# Mutations at a nanobody interface with PqqD

Target, coenzyme PQQ synthesis protein D (PqqD) from Bacillaceae: METYIRQADLEAIEMEGSWVILNPNDYTVTKLNALGSVCWELLTKEQSVQSLTEQIQKDFEVSSEIVQNDITQFLGELMDAGLITK

Starting nanobody: QVQLQESGGGLVQPGGSLRLSCTASESISSLYAGGWYRQISGKERELVARIVVESGPTDYSDSVKGRFTITRDNTKNTVYLQMNSLKRGDTAVYYCNAEKRYKLYSVDIWGQGTQVTVSS

Backbone model:
């Protein structure tokens, strides 16, 4: 079971329940939507796709399969961007 | 990671014209939108012009409508800003911006900026 955690070296700002991540290494600003922001908050500790899916389903009425696929893609994209690590 | 390179800034007299260019390091077909922002000294960065790359809709701030035109050339991975009838109030650093959209987030990518100065 692979786990992920957010990178410690990045500046992130919470605004009205949504997170914005500043990456000075590549001059980007990443703006998370509501679901992405929940994931980002949970990633202060090690999380798996399964653990994120279960926690998100407490707050949202969506199918487990759809959420799990979206989270899997999201984590892969954040890994590629250097915003999270294993 | 997409990188953006601006060019075309400079000094011009009121009423003159400049054309800004912004070239992306990869295909602009991967972007949701491209645009130009500016920072007038002492003020926050503000939208000037934006284009949705695939479908083509444009958006302009009220202060530049009718004077500025944003276009794109997908074959050159470049977004242009044609600035006509320039006014002293247009003096600013102009930044190219690109937006990528994903299901759970979006990314804004910024250029380094190019100075435009309108003065006699």
């Amino acid at each position: 079971m692979e786990t992920y955690i957010r990178q410690a070296d990045l500046e992130a700002i919470e605004m009205e329940g949504s997170w914005v991540i500043l990456n000075p290494n590549d001059y980007t600003v990443t703006k998370l939507n509501a679901l992405g922001s929940v994931c980002w908050e949970l990633l202060t500790k090690e999380q798996s796709v399964q653990s994120l899916t279960e926690q998100i389903q407490k707050d949202f009425e969506v199918s487990s399969e759809i959420v799990q696929n979206d989270i899997t893609q999201f984590l892969g994209e954040l890994m590629d961007a250097g915003l999270i690590t294993k | 990671q997409v990188q953006l390179q601006e060019s075309g800034g400079g000094l011009v007299q009121p009423g003159g014209s400049l054309r800004l260019s912004c070239t992306a390091s990869e295909s602009i077909s991967s972007l949701y939108a491209g645009g130009w922002y500016r920072q007038i000294s002492g003020k926050e960065r503000e939208l000037v012009a934006r284009i949705v790359v695939e479908s083509g809709p444009t958006d302009y701030s009220d202060s530049v409508k009718g004077r500025f035109t944003i276009t794109r050339d997908n074959t050159k991975n470049t977004v242009y800003l044609q600035m006509n009838s320039l006014k002293r109030g247009d003096t600013a650093v102009y930044y190219c911006n690109a937006e990528k959209r994903y299901k759970l987030y979006s990314v804004d990518i910024w250029g380094q900026g190019t100075q435009v100065t309108v003065s006699s």

The site comprises a target strand (Tyr27 to Leu32), the adjoining Asp26 and Asn33, and a helical surface bearing Leu35, Gly36, Asp70, Phe74 and Glu77. The binder's CDR3 loop pairs with the strand through backbone hydrogen bonds and reaches onto the helices. Numbering is sequential along each chain, not by an antibody scheme. All structures and binding effects here are inferred by computation, not observed.

## The CDR3 tip and its flanks

Round 1 makes p.Leu104Asp in the starting design. Binder Leu104 packs against target Leu35, Gly36 and Phe74 and shares a backbone hydrogen bond with Asn33. Were the binder to take on this mutation, the predicted result would be a large loss of binding. No reliable pose emerges, plausibly because a carboxylate suits neither these nonpolar residues nor the nearby target Asp70.

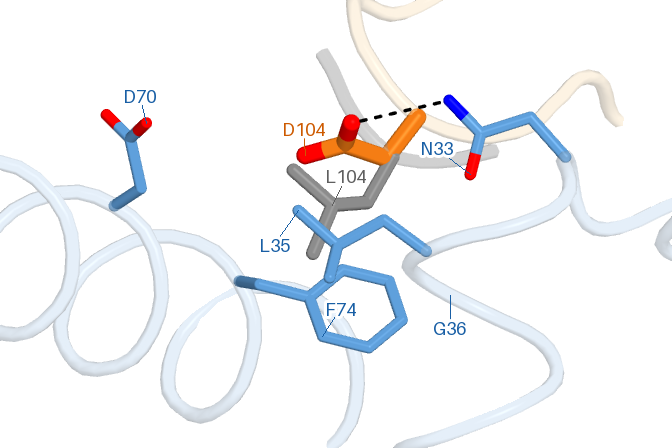
The p.Leu104Asp mutation beside target Leu35, Asp70 and Phe74, with the old side chain gray, the new one orange and target residues blue. The close-ups each come from a single predicted structure, whose polar contacts are dashed; the text follows the consensus of the predictions, so the two can differ.

Round 2 replaces the same leucine, seated on Leu35, Gly36 and Phe74, through p.Leu104Arg. If this mutation is made, predicted binding is much poorer. Arginine keeps the backbone bond, touches Asn33, Leu35 and Phe74, and forms a salt bridge with Asp70, but loses Gly36. The charge pairing may not repay the cost of confining a long, charged side chain.

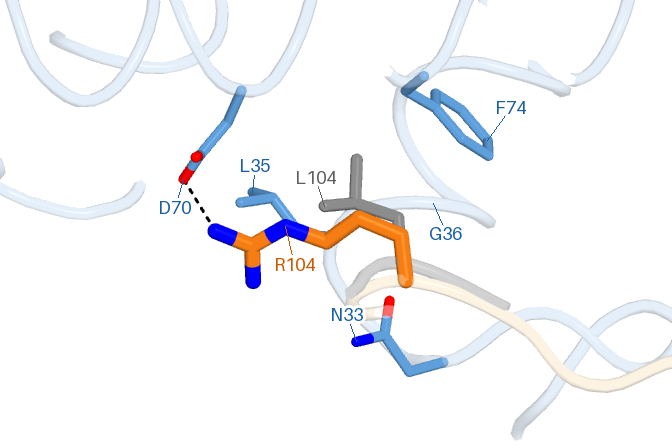
The p.Leu104Arg mutation with target Asn33, Leu35, Asp70 and Phe74.

Round 3 combines p.Leu104Ile, p.Tyr105Trp and p.Asp108Leu. Beside Leu104, binder Tyr105 rests on target Thr30, Leu32, Phe74 and Glu77, hydrogen bonding to the last. Binder Asp108 pairs with the Val29 backbone and forms a salt bridge with Lys31. The computed reading is a probable large loss in affinity. The binder has no dependable placement, and altered branching, added bulk and lost charge cannot be separated as causes.

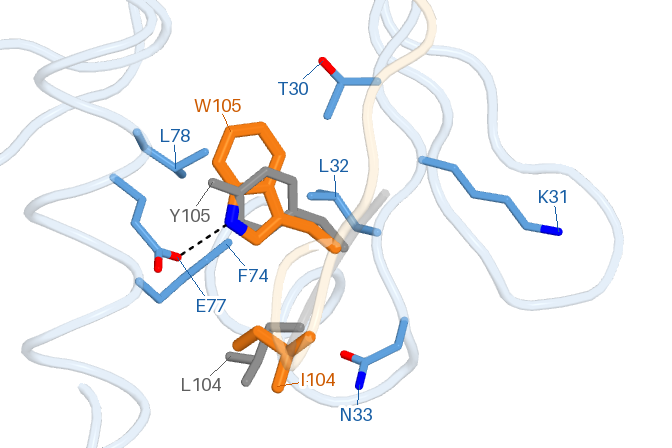
The p.Tyr105Trp and p.Leu104Ile mutations with target Leu32, Asn33, Phe74 and Glu77.

Round 4 tests p.Ile109Phe, where the binder's isoleucine lies against target Thr28. The change is predicted to be about neutral for binding. Phenylalanine keeps that contact and binder Trp110 gains packing on target Tyr27, but the extra surface apparently adds little.

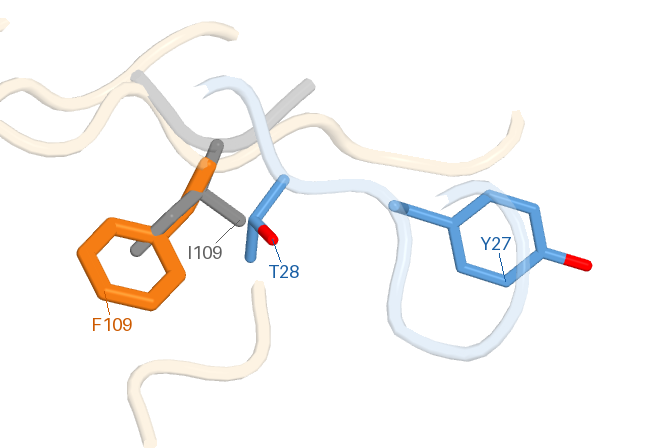
The p.Ile109Phe mutation with target Tyr27 and Thr28.

Round 5 joins p.Lys103Thr, p.Leu104Ala and p.Ser106Tyr. Binder Lys103 makes a backbone hydrogen bond to target Asn33 and a salt bridge with Asp70, Leu104 covers Leu35 and Phe74, and Ser106 pairs with the Lys31 backbone. Together, the mutations would bring a large loss of modelled binding. The pose is unresolved. Removing both a positive charge and leucine's bulk may be responsible, although no mutation is isolated.

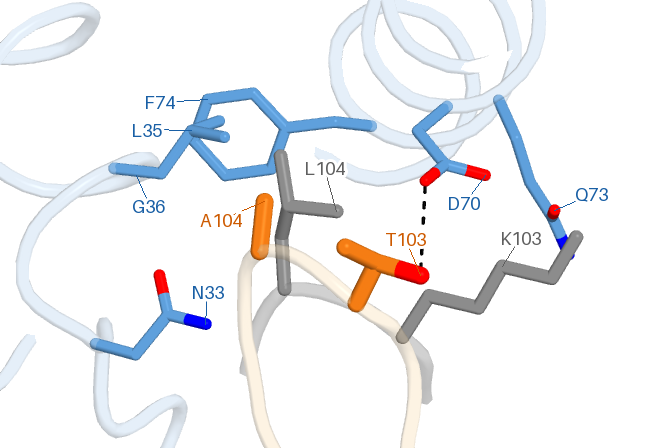
The p.Leu104Ala and p.Lys103Thr mutations with target Asn33, Leu35, Asp70 and Phe74.

## Contacts around Phe74 and Thr28

The working design is still the starting sequence. In round 6, p.Tyr105Phe removes the hydroxyl from the binder ring that touches target Thr30, Leu32, Phe74 and Glu77. With this mutation, binding is expected to be poorer. The pose shifts, putting phenylalanine against Leu35, Gly36, Cys39, Ile56, Asp70, Ile71 and Phe74, while binder Lys103 loses its bonds to Asn33 and Asp70. The nonpolar ring may prefer this other pocket at the expense of the loop's original anchoring.

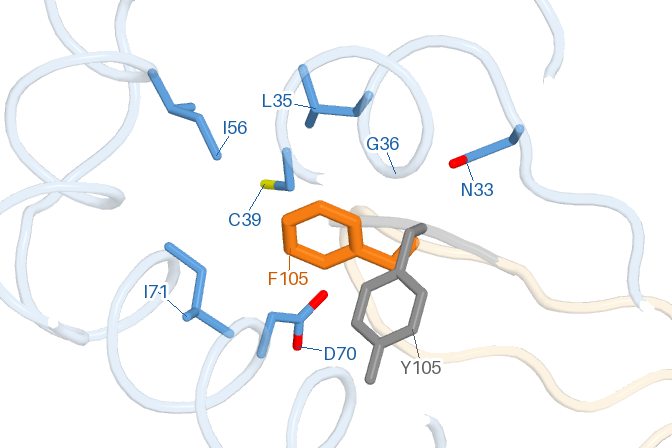
The p.Tyr105Phe mutation with target Leu35, Cys39, Ile56 and Ile71, the old binder laid onto the new pose.

Round 7 applies p.Ile109Thr to the residue resting on target Thr28. The calculation suggests no real difference in affinity. Threonine retains the contact, although binder Gln1 loses its hydrogen bond to target Asp26. Position 109 seems indifferent to moderate changes in size and polarity.

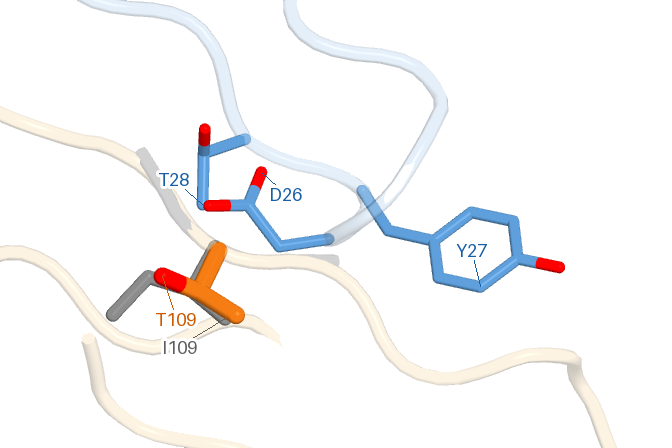
The p.Ile109Thr mutation with target Asp26, Tyr27 and Thr28.

Round 8 introduces p.Leu104Val at the contact with target Leu35, Gly36 and Phe74. The change sharply hurts predicted binding, and no trustworthy pose results. Valine is shorter and branches next to the backbone, so it may fail to reach this surface. Hydrophobicity alone appears insufficient.

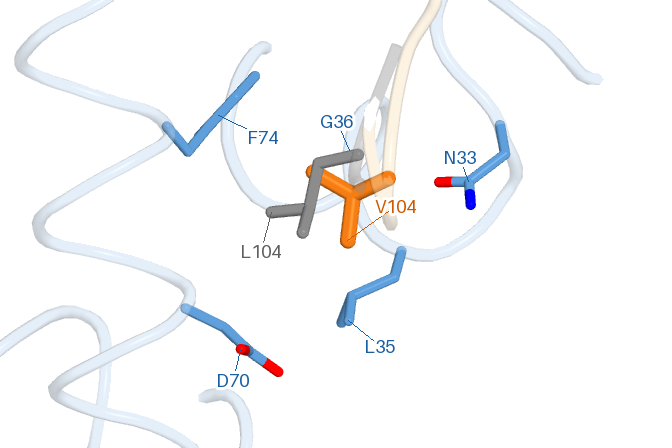
The p.Leu104Val mutation with target Leu35, Gly36 and Phe74.

Round 9 combines p.Arg101Lys, p.Tyr102Arg and p.Leu104His. Binder Arg101 has no persistent target contact, Tyr102 leans on target Glu77, and Leu104 sits on Leu35, Gly36 and Phe74. Were the binder to adopt all three, the predicted result would be improved binding, and this becomes the working design.

Lys101 remains without a steady contact, and Arg102 still touches Glu77. His104 keeps the backbone bond, adds hydrogen bonds to Asn33 and Asp70, and packs against both as well as Leu35 and Phe74. Binder Lys103 and Val107 gain packing on Asp70 and Thr30, respectively, while Gln1 loses its bond to Asp26. A compact polar ring plausibly suits this mixed surface, but the gain belongs to the three mutations together.

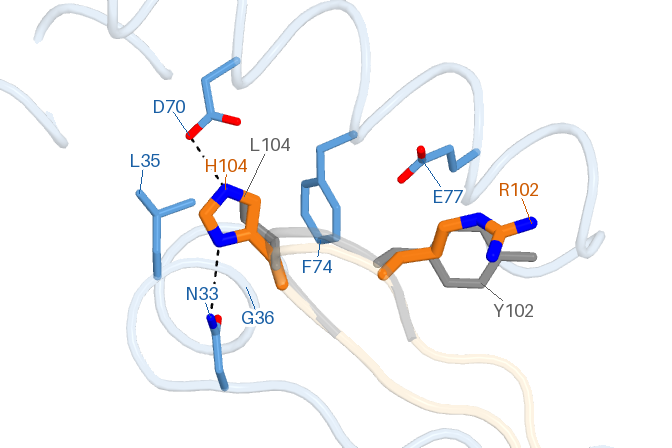
The p.Leu104His and p.Tyr102Arg mutations with target Asn33, Asp70, Phe74 and Glu77.

Round 10 reverts the residue touching target Glu77 with p.Arg102Tyr. If the reversion is made, predicted binding is comparable, and the working design keeps arginine. Tyrosine makes the same contact. Arg102 therefore seems unnecessary for the previous gain, which points toward His104 without excluding Lys101.

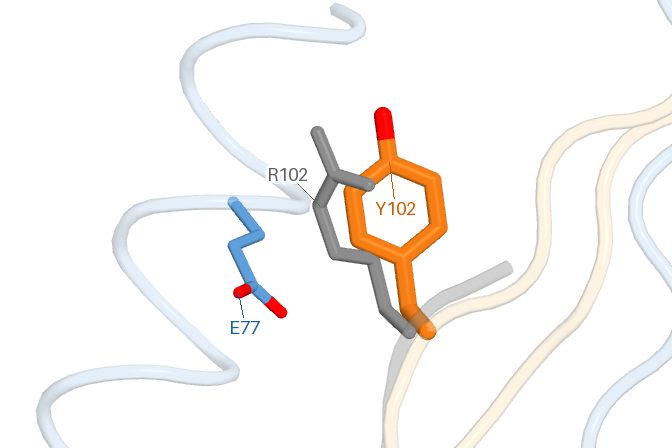
The p.Arg102Tyr mutation with target Glu77.

## The strand at Val29 and Lys31

Round 11 tests p.Asp108Glu. In the working design, binder Asp108 pairs with the target Val29 backbone but shows no steady salt bridge to Lys31. The model indicates probably no real difference in affinity, and aspartate stays. Glutamate preserves both the backbone bond and the charge, which may explain the tolerance.

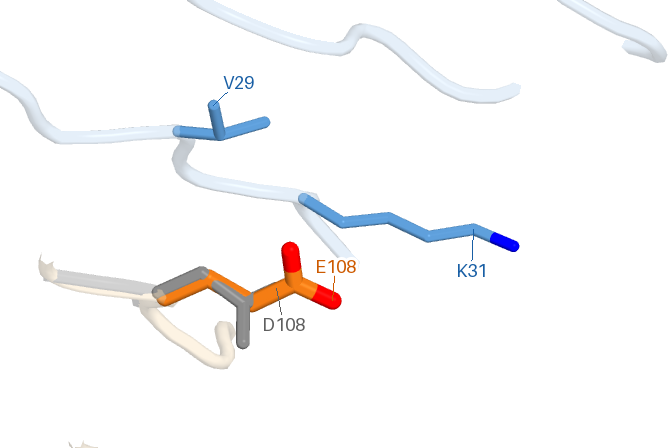
The p.Asp108Glu mutation with target Val29 and Lys31.

Round 12 makes p.Ser106Asp, where the binder's serine pairs with the backbone of target Lys31. The change helps predicted binding and is carried forward. Aspartate makes the same backbone bond and nothing new, so contacts do not explain the gain. Longer-range attraction to the positive Lys31 is one possibility.

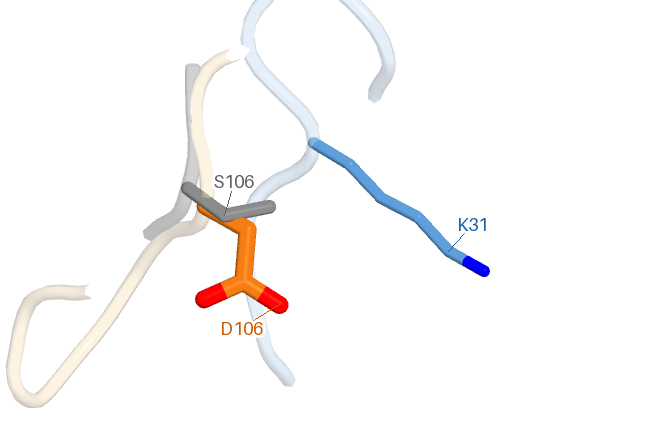
The p.Ser106Asp mutation with target Lys31.

Round 13 lengthens this partner of the Lys31 backbone through p.Asp106Glu. The expected result would be essentially no change in binding, and Asp106 remains. The backbone bond persists, consistent with charge mattering more than exact length.

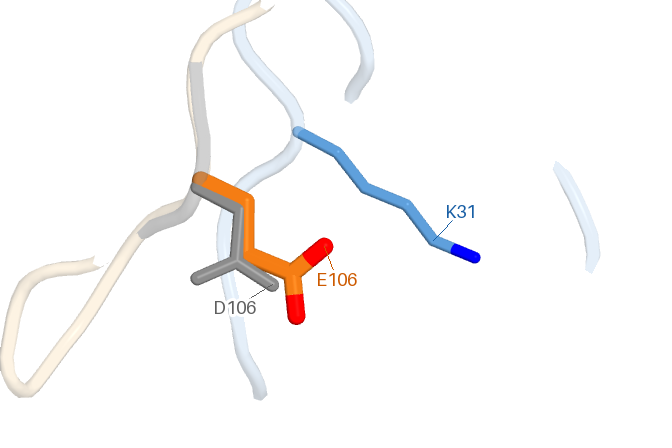
The p.Asp106Glu mutation with target Lys31.

Round 14 combines p.Lys103Tyr, p.Asp106Leu and p.Asp108Tyr. Binder Lys103 engages target Asn33 and Asp70, while the aspartates pair with the Lys31 and Val29 backbones. If all three are made, modelled binding is far poorer. The backbone bonds survive, Tyr108 packs on Lys31, and binder Arg102 gains a salt bridge with Glu77, but position 103 loses its packing and salt bridge with Asp70. Removing complementary charges is a likely cause, though the individual effects are unknown.

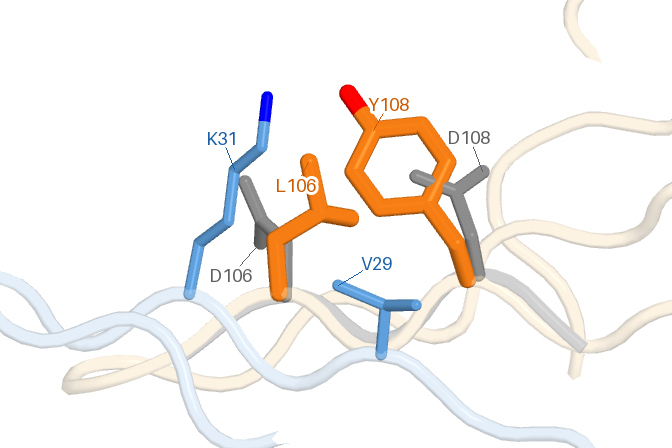
The p.Asp108Tyr and p.Asp106Leu mutations with target Val29 and Lys31.

## The helical surface at Asp70 and Glu77

Round 15 tests p.His104Arg, replacing the binder ring that hydrogen bonds to target Asn33 and Asp70 and touches Leu35 and Phe74. The computed reading is a probable large drop in affinity, so histidine stays. Arginine keeps the backbone bond and forms a salt bridge with Asp70, but gives up histidine's additional hydrogen bonds and its packing on Asp70. As in round 2, fit seems to outweigh charge pairing.

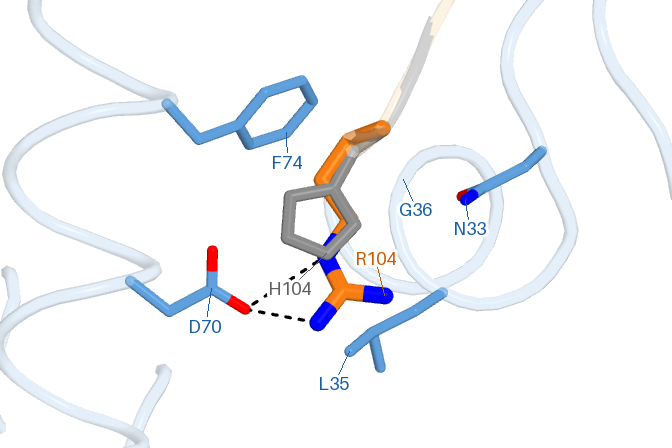
The p.His104Arg mutation with target Asn33, Leu35, Asp70 and Phe74.

Round 16 makes p.Tyr105Met, where the binder's tyrosine covers target Thr30, Leu32, Phe74 and Glu77 and hydrogen bonds to Glu77. The change improves predicted binding and enters the working design. Methionine loses the hydrogen bond but keeps the packing partners and also reaches Leu78. The hydroxyl is thus dispensable in this background, and a flexible chain may fill the groove better than a rigid ring.

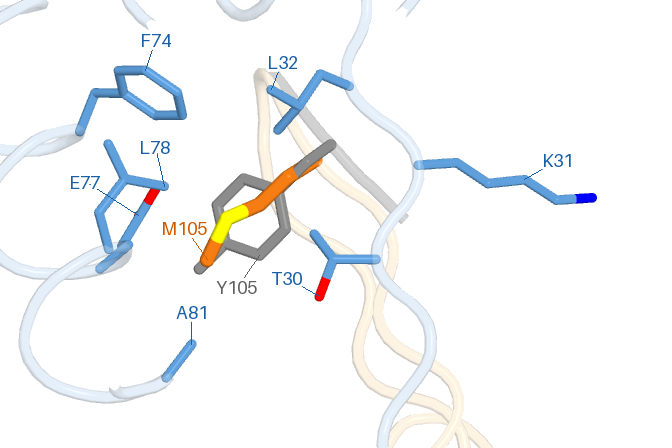
The p.Tyr105Met mutation with target Thr30, Leu32, Phe74, Glu77 and Leu78.

## The complete interface

The best design overall carries p.Arg101Lys, p.Tyr102Arg, p.Leu104His, p.Tyr105Met and p.Ser106Asp. It has a confidently modelled interface and is predicted to bind far better than the starting nanobody.

Final sequence: QVQLQESGGGLVQPGGSLRLSCTASESISSLYAGGWYRQISGKERELVARIVVESGPTDYSDSVKGRFTITRDNTKNTVYLQMNSLKRGDTAVYYCNAEKKRKHMDVDIWGQGTQVTVSS

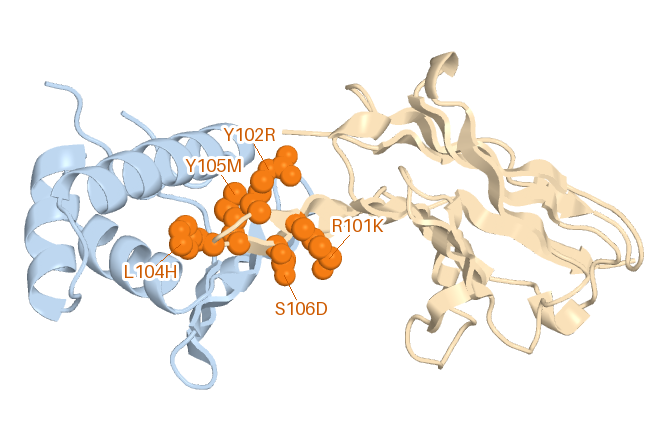
The whole final complex, with the target pale blue, the binder pale orange and side chains that differ from the start as orange spheres.

The predictions favor a binder that pairs its backbone at positions 104, 106, 108 and 110 with target Asn33, Lys31, Val29 and Tyr27, and fits the helical surface closely. At binder position 104, they favor histidine, which can both pack on Phe74 and hydrogen bond to Asn33 and Asp70. At 105 they favor flexible, nonpolar methionine against Leu32, Phe74 and Leu78. An acidic residue at 106 is preferred to serine, and the best design retains Lys103 opposite Asp70 and an acid at 108. Positions 102 and 109 tolerate the alternatives tried.

The predictions disfavor aspartate, arginine or valine at 104, phenylalanine at 105 in the starting background, and replacing the charges at 103, 106 and 108 together with bulky neutral side chains.